Side-chain changes in a nanobody against a Spirochaetales ribosomal subunit interface protein

The site on this Spirochaetales ribosomal subunit interface protein mixes acidic and basic helical residues with nonpolar side chains from helix and strand. A binder must cover the greasy surface while compensating the nearby charges for any water it displaces. All structures and binding effects described here are computed, not observed.

Target sequence: MRTDIKAVHFDLKDPTKEYLEKKFRKISYGERFIEDLHLTLTKENTSFTAEVNVHTHWGELFHLKEEAKDLVEAIDKLFDKLDYKIAKEKSKIQDHHVEKPEKE

Starting nanobody: DVQLVESGGGLVNPGGSLRLSCAASGRTFGPAAMGWFRQAPGKEREFVVAISLLGRTKDAVSLEGRFTISRDNAKNTVYLQINSLRPEDTAVYYCASQPPGSPGLSANPEDYVYWGQGTLVTVSS

This is the structural model for those sequences.
């Protein structure tokens, strides 16, 4: 998974970097399905926007976006969506084999 | 498999500078922390500096900021800028990766799972 992270209109401080890195660890199970992940965190006038663009190995592109007054809240909401979306996409690929014993 | 390839080593004069590169092939670095280690002739491999996904760094205190790590996640590449080179900096420099999901930056080589073959830096005396 190739990863690019940008902070726009603010500087990302070390405690927030560490928190965000914990979030990436939680989605590391999805690494083999994702070719590129582009995360953008933007300081708005009274809020923060967290958005991600994902390119899968099978050519799918998806975009997720969350907004909140606090940066950590925007990150949490975005990564909850992202985790759900990755798990759903993984489940679709694996559904044909989940209920059957391994053989062959 | 991740394969790490260092480059940029060579012979330099004292007081000079070098920039080493470490590129991954195959699977990307992902969220993994990356580190530089070095091994001088007859010595144990020693920690130089490490960097997290988002650019948090840890350096060996004895090197006093002469060694600067950076990473370009889009290019899947890590860099080591070495300034004010001294003869004692002569060593093979290794790039290494911690496992995905490791919680912190480690100075312990046993916490690193992928290693490059190294690039030789020789500082003339």
């Amino acid at each position: 998974m190739r990863t690019d992270i940008k902070a726009v209109h603010f500087d990302l401080k070390d405690p927030t970097k560490e928190y965000l890195e914990k979030k990436f660890r939680k989605i590391s199970y999805g690494e083999r399905f994702i070719e590129d992940l582009h995360l953008t965190l933007t300081k708005e006038n009274t809020s923060f926007t967290a958005e991600v663009n994902v390119h899968t190995h099978w050519g799918e592109l998806f975009h997720l976006k969350e907004e909140a007054k606090d940066l950590v809240e925007a990150i949490d909401k975005l990564f909850d969506k992202l985790d759900y979306k990755i798990a759903k996409e993984k489940s679709k690929i694996q559904d044909h084999h989940v209920e059957k014993p391994e053989k062959e | 498999d991740v394969q790490l390839v260092e480059s940029g080593g060579g012979l330099v004069n004292p007081g000079g500078s070098l920039r080493l590169s470490c590129a991954a092939s195959g699977r990307t670095f992902g969220p993994a922390a990356m580190g530089w280690f070095r091994q001088a002739p007859g010595k144990e491999r020693e920690f130089v500096v490490a960097i997290s996904l988002l650019g948090r760094t840890k350096d060996a205190v004895s090197l006093e900021g002469r060694f600067t790590i950076s990473r370009d996640n889009a290019k899947n590449t890590v860099y080591l800028q070495i300034n004010s080179l001294r003869p004692e900096d002569t060593a093979v420099y290794y790039c290494a990766s911690q496992p995905p999901g490791s919680p912190g930056l480690s100075a312990n080589p046993e916490d690193y799972v992928y290693w490059g073959q190294g690039t030789l830096v020789t500082v003339s005396s």

Both chains are numbered sequentially, without an antibody scheme. Initially, the binder's CDR2 loop lies against target I5, F24 and the helix from D14 to E21, while CDR1 reaches the target's N-terminus. Each mutant is built on and compared with the template, the best design so far. All edits are on the binder.

In P31→I + S102→G, the original CDR1 proline grazes target E31 and the CDR3 serine grazes target R25. On this prediction, the pair would make binding stronger, and it becomes the template. I31 packs against target F24 and S28, and binder G30 gains a backbone hydrogen bond to target M1. Since G102 still only brushes the target, the added packing is the likelier cause.

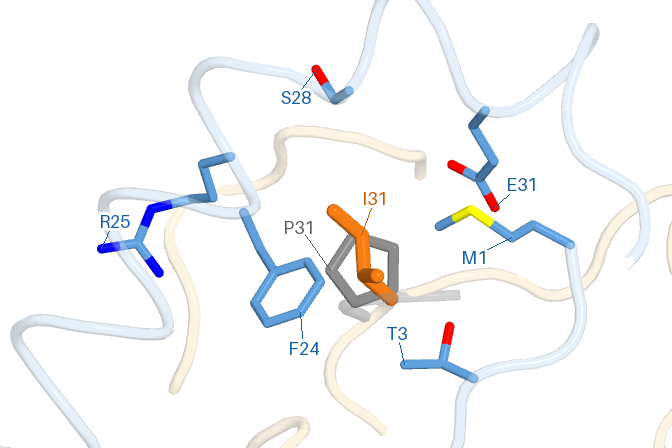
P31→I near target F24, S28 and E31, with the old side chain gray, the new one orange and target residues blue. Here and below, any dashes link polar atoms that lie close in one sampled model; the text follows the consensus of the predictions, so the two can differ.

T28→R + S52→T + L54→I alters a contact with target M1, a hydrogen bond to target E21, and a leucine nestled among target I5, K17, L20 and E21. Predicted affinity falls far below the template's. No reliable pose emerges. Isoleucine branches closer to the backbone than leucine and may fit poorly, although the edits cannot be separated.

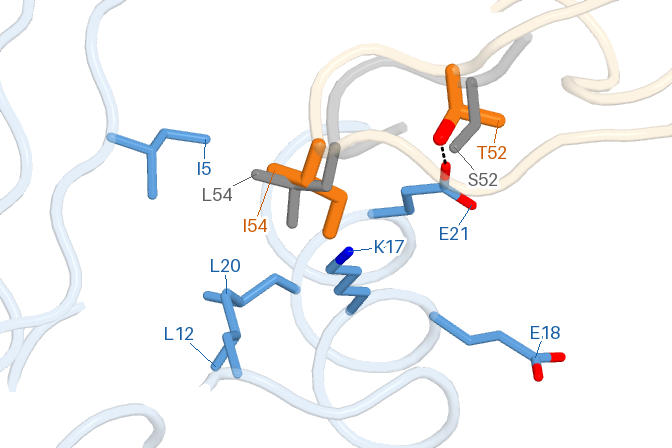
L54→I and S52→T near target I5, K17, L20 and E21.

T28→A + G30→D + I31→F replaces the CDR1 residues touching target M1, F24 and S28. The modelled hold on the target loosens, and the binder's placement is uncertain. Aspartate may restrict the backbone turn that glycine allows, or phenylalanine may be too bulky.

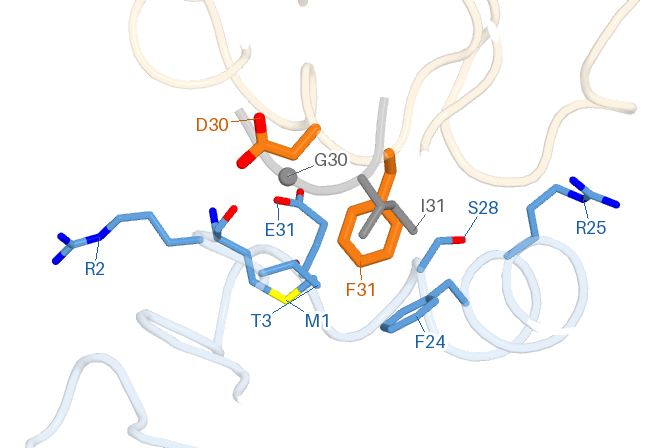
I31→F and G30→D near target M1, F24 and S28.

T28→F + L54→H changes the threonine against target M1 and the leucine whose backbone hydrogen-bonds to target K17 and E21. The prediction is for much weaker binding, with no dependable docking geometry. A polar imidazole plausibly suits target I5 and L20 less well than leucine does.

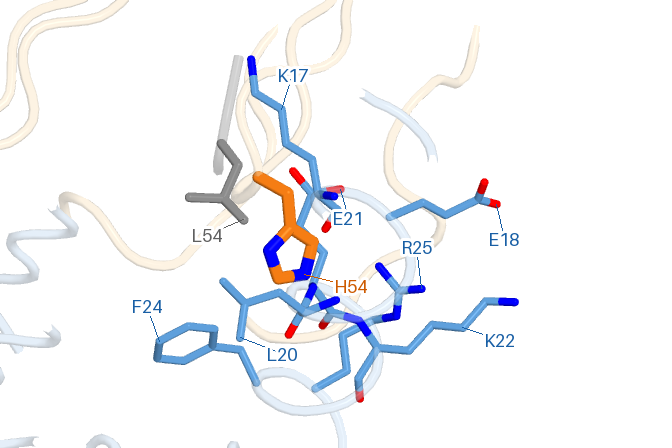
L54→H, overlaid on the template's pose, near target K17, L20 and E21.

In L53→M + R56→Y, the leucine rests on target I5 and F24, while the arginine lies along target D14, K17 and E18 and forms a salt bridge with E21. Computed affinity drops sharply, and the contacts are unresolved. Tyrosine cannot supply the positive charge that this acidic stretch probably favors.

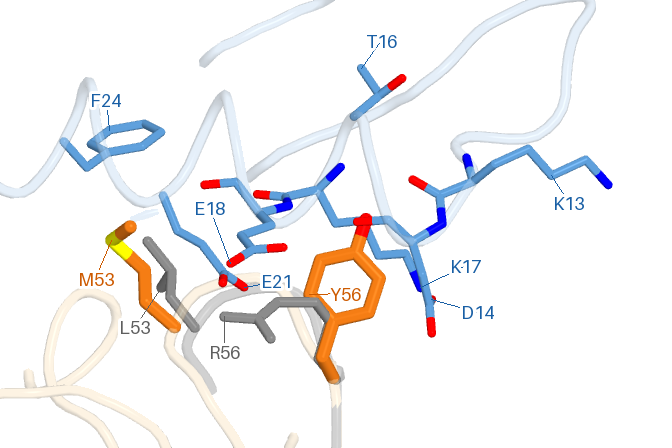
R56→Y and L53→M, overlaid on the template's pose, near target D14, E18, E21 and F24.

I31→S + V113→A exchanges the isoleucine on target F24 and S28, along with a CDR3 valine that has no lasting target contact. The predicted hold tightens, and both edits are kept. S31 hydrogen-bonds to target E31, while A113 stays out of contact. A polar bond may substitute for packing here, though an indirect effect of A113 is possible.

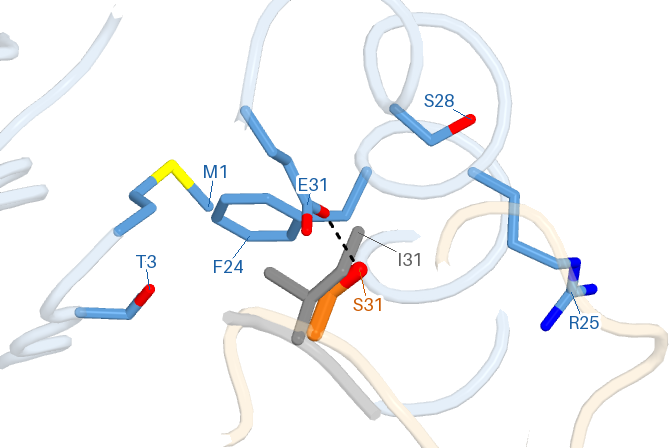
I31→S near target F24, S28 and E31.

S31→Q + S52→K replaces the serines that hydrogen-bond to target E31 and E21, respectively. On this prediction, binding would be far weaker. The complex has no well-defined arrangement. Lysine complements glutamate in charge, but both new side chains may be too long for spaces that a hydroxyl bridges.

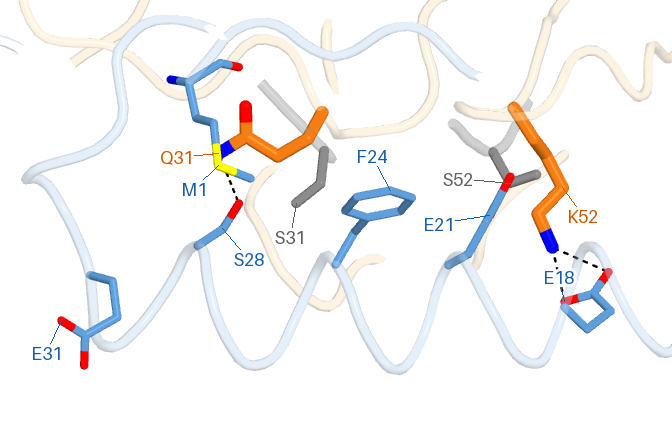
S31→Q and S52→K near target E21 and E31.

G30→M + L53→Y + L54→Y enlarges a glycine skimming target M1, T3 and E31, the leucine on target F24, and the leucine beside target I5 and L20. Expected affinity decreases greatly, and no trustworthy pose remains. So much added bulk could keep the loops from seating.

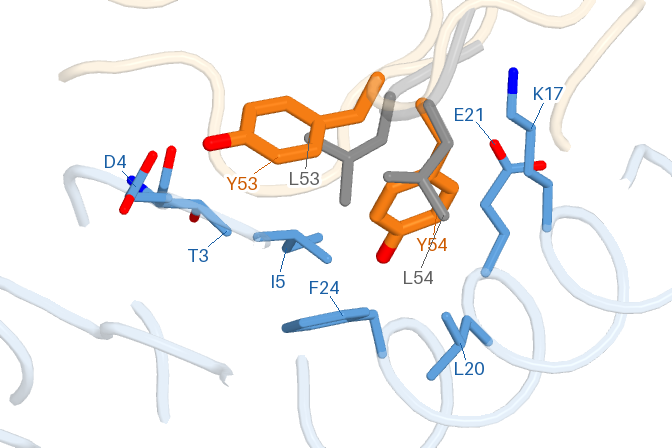
L54→Y and L53→Y, overlaid on the template's pose, near target I5, L20 and F24.

S31→L + L54→I alters the hydrogen bond to target E31 and the packing around target K17 and L20. The modelled grip loosens markedly, leaving the binder's position unclear. The recurrence of I54 suggests that shape matters there as well as hydrophobicity, but L31 may also contribute.

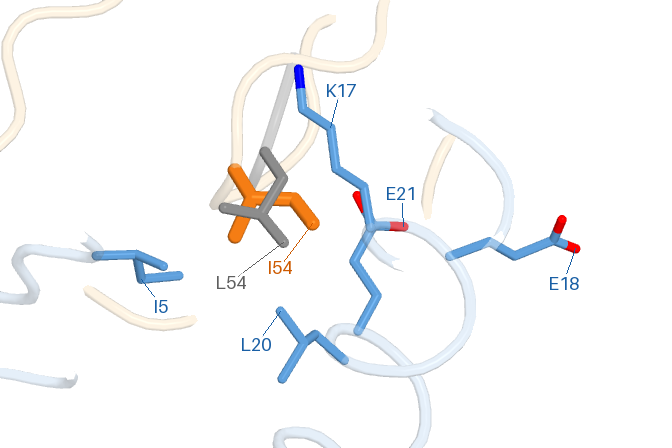
L54→I near target I5, K17, L20 and E21.

L53→N + L54→N + R56→V replaces the CDR2 side chains covering target F24, I5 and L20 and pairing with target E21. Binding is predicted to be much weaker, without a credible pose. Losing nonpolar cover and a complementary charge together probably leaves little to anchor the loop.

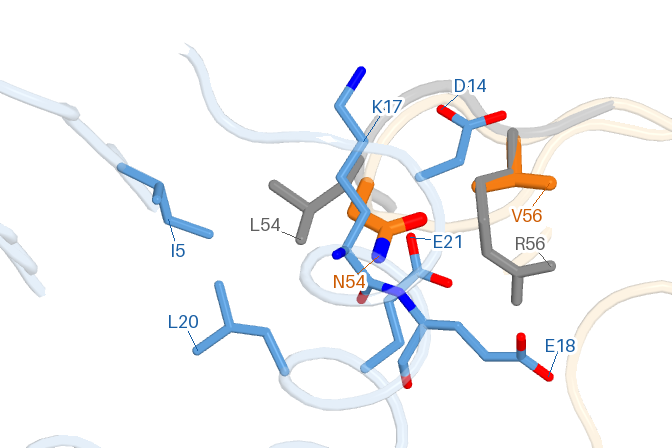
L54→N and R56→V, overlaid on the template's pose, near target I5, K17, L20 and E21.

F29→L + S31→I + S52→T changes a CDR1 phenylalanine without steady target contact and the serines bonded to target E31 and E21. Computed affinity rises, making this the template. I31 packs on target F24, S28 and E31 and hydrogen-bonds to E31 through the backbone, while L29 brushes that glutamate. T52 keeps the bond to target E21 and adds packing, presumably through its methyl group. Since serine earlier displaced isoleucine at 31, the preference there may depend on the accompanying edits.

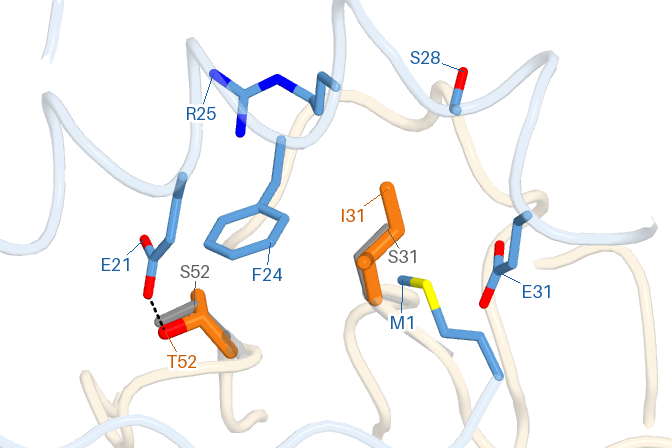
S31→I and S52→T near target E21, F24, S28 and E31.

I31→P + T52→S + K58→L reverts the residues packed on target F24, S28, E31 and E21 and replaces a CDR2 lysine that has no persistent contact. The predicted hold slackens. P31 touches target M1 and E31, S52 retains only its hydrogen bond, and L58 makes no steady contact. Lost packing and proline's lack of a backbone NH are plausible causes.

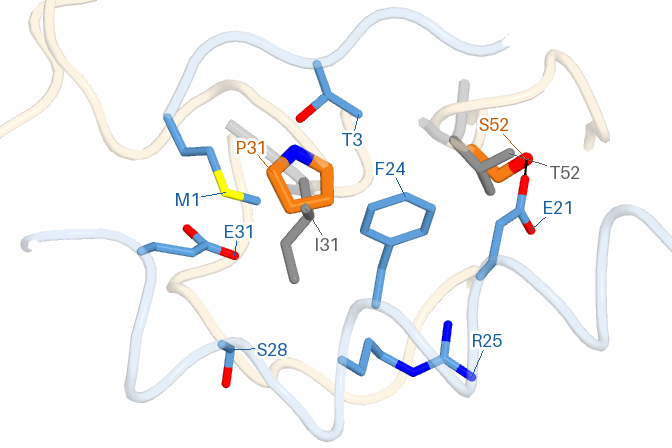
I31→P and T52→S near target M1, E21, F24 and E31.

A32→R + L53→F changes a CDR1 alanine with no steady contact and the leucine on target T3, I5 and F24. On this prediction, binding would be stronger, and both edits carry forward. R32 forms a salt bridge with target E31, and F53 packs on target I5, E21 and F24. The charge pair and broader ring apparently outweigh the loss of backbone hydrogen bonds from I31 to target E31 and from L54 to target E21.

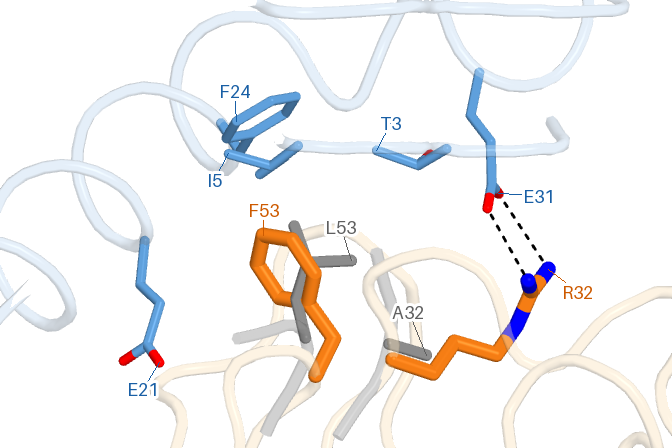
L53→F and A32→R near target I5, E21, F24 and E31.

I31→P + M34→I + T52→S alters the contacts with target F24, S28 and E21, plus a CDR1 methionine outside the interface. Modelled affinity decreases steeply. P31 packs only on target M1, S52 loses its packing, and F53 shifts from target E21 toward T3, although L54 regains its backbone bond to E21. Reduced packing again seems costly, and I34, still out of contact, might disturb the loop's support.

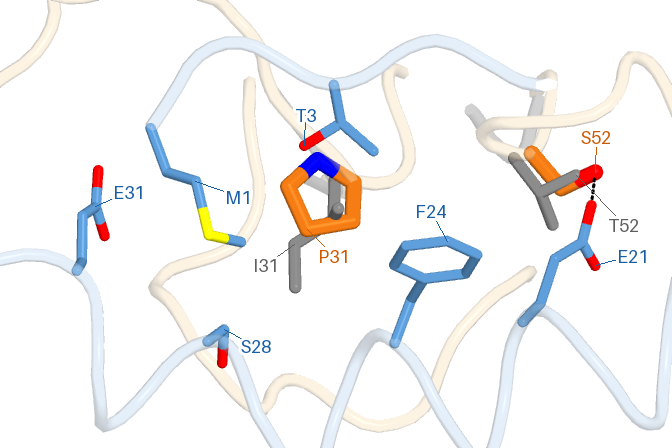
I31→P and T52→S near target M1, E21, F24 and S28.

I31→V + G104→L shortens the side chain on target F24 and S28 and enlarges a CDR3 glycine that grazes target R25. The computed hold loosens greatly. V31 keeps only target F24, L104 packs on target E21 and R25, and binder P100 loses target E31. Leucine may displace CDR3, but these contacts do not clearly explain so large a decline.

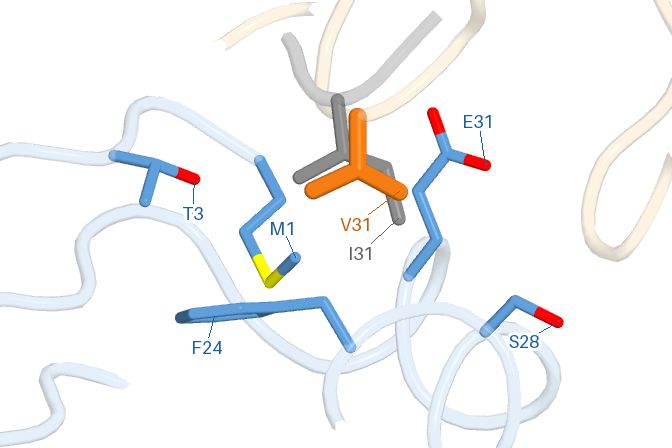
I31→V near target F24 and S28.

F53→P + L54→P replaces the CDR2 pair covering target I5, L20, E21 and F24, including the residue whose backbone bonds to target K17. Far weaker binding is predicted, with no settled pose. Consecutive prolines would probably reshape the loop as well as reduce its reach.

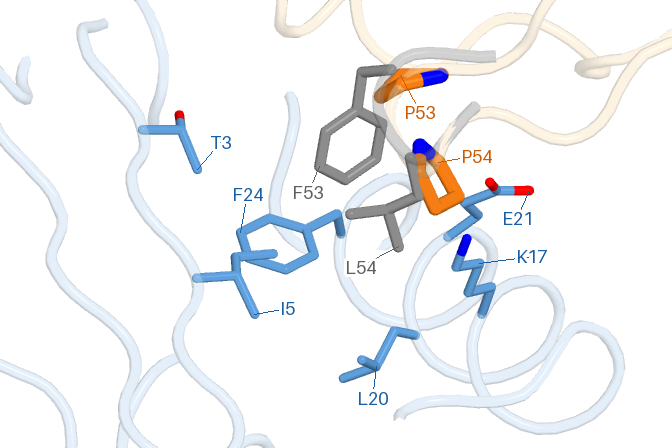
L54→P and F53→P, overlaid on the template's pose, near target I5, K17, L20 and F24.

L54→Y + R56→K changes the leucine against target I5 and L20 and the arginine paired with target E21. Expected affinity falls far short of the template's, and the binding mode is undetermined. Tyrosine may crowd the leucine's site, while lysine preserves the charge but lacks arginine's broad hydrogen-bonding group.

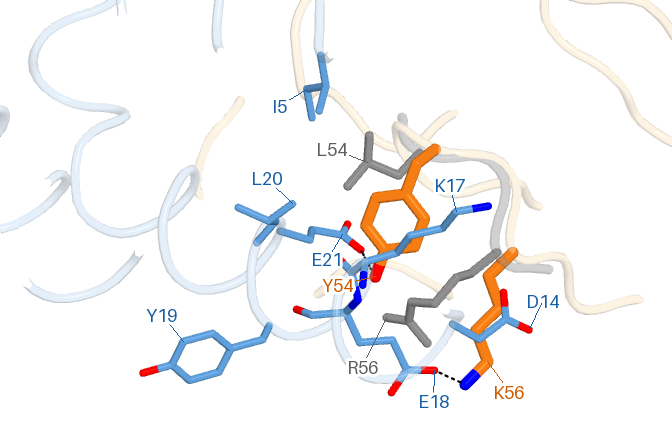
L54→Y and R56→K near target I5, K17, L20 and E21.

R32→K + F53→N + L54→E alters the salt bridge to target E31 and the packing on target I5, L20 and F24. The predicted grip weakens severely, and the binder cannot be placed with confidence. Polar groups would cover this patch poorly, and E54 could be repelled by target E21.

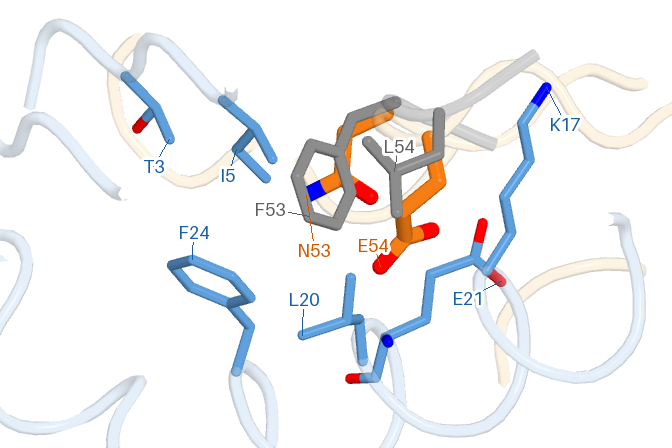
L54→E and F53→N, overlaid on the template's pose, near target I5, L20, E21 and F24.

F53→L + R56→I + P99→G changes the ring on target I5, E21 and F24, the arginine bridging to target E21, and a CDR3 proline without steady contact. On this prediction, binding would be much weaker. L53 packs on target T3, I5 and F24, while I56 touches only target K17 and E18. Binder L54 switches its backbone bond from target K17 to E21, and P100 leaves target E31. New contacts from I31 to target M1 and G101 to target S28 evidently do not compensate. The missing salt bridge is a likely cause, though G99 may also loosen CDR3.

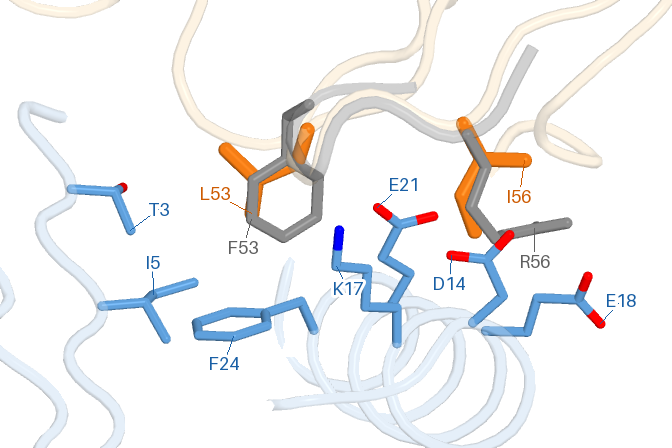
R56→I and F53→L near target K17, E18, E21 and F24.

The best design carries F29→L + P31→I + A32→R + S52→T + L53→F + S102→G + V113→A. It has a confidently modelled interface and is predicted to bind far better than the starting nanobody.

Final sequence: DVQLVESGGGLVNPGGSLRLSCAASGRTLGIRAMGWFRQAPGKEREFVVAITFLGRTKDAVSLEGRFTISRDNAKNTVYLQINSLRPEDTAVYYCASQPPGGPGLSANPEDYAYWGQGTLVTVSS

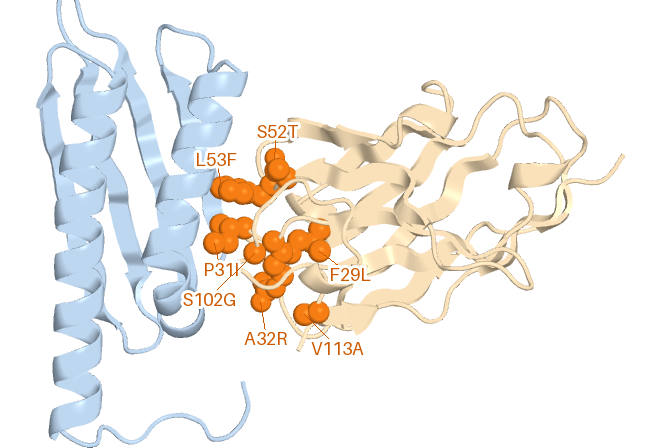
The final complex, with the target pale blue, the binder pale orange and side chains that differ from the start as orange spheres.

The predictions favor a CDR2 that combines nonpolar packing with polar partners for target E21. Binder L54 fits among target I5, K17, L20 and E21, F53 covers target I5 and F24, and the small hydroxyl-bearing T52 and cationic R56 both engage target E21. In CDR1, the favored combination is I31 on target F24 and S28 with R32 paired to target E31, although serine also serves at 31 in an earlier template. Binder T28 bonds to the backbone of target M1, and CDR3 adds P100 against target E31 and a backbone bond from P103 to target R25.

The predictions disfavor replacing L54 or R56, even with similar residues, as well as proline at 31, a long side chain at 52, and asparagine or proline at 53. Because every mutant combines edits, these preferences are inferred from combinations and are best supported where a pattern recurs, as at 54 and 56.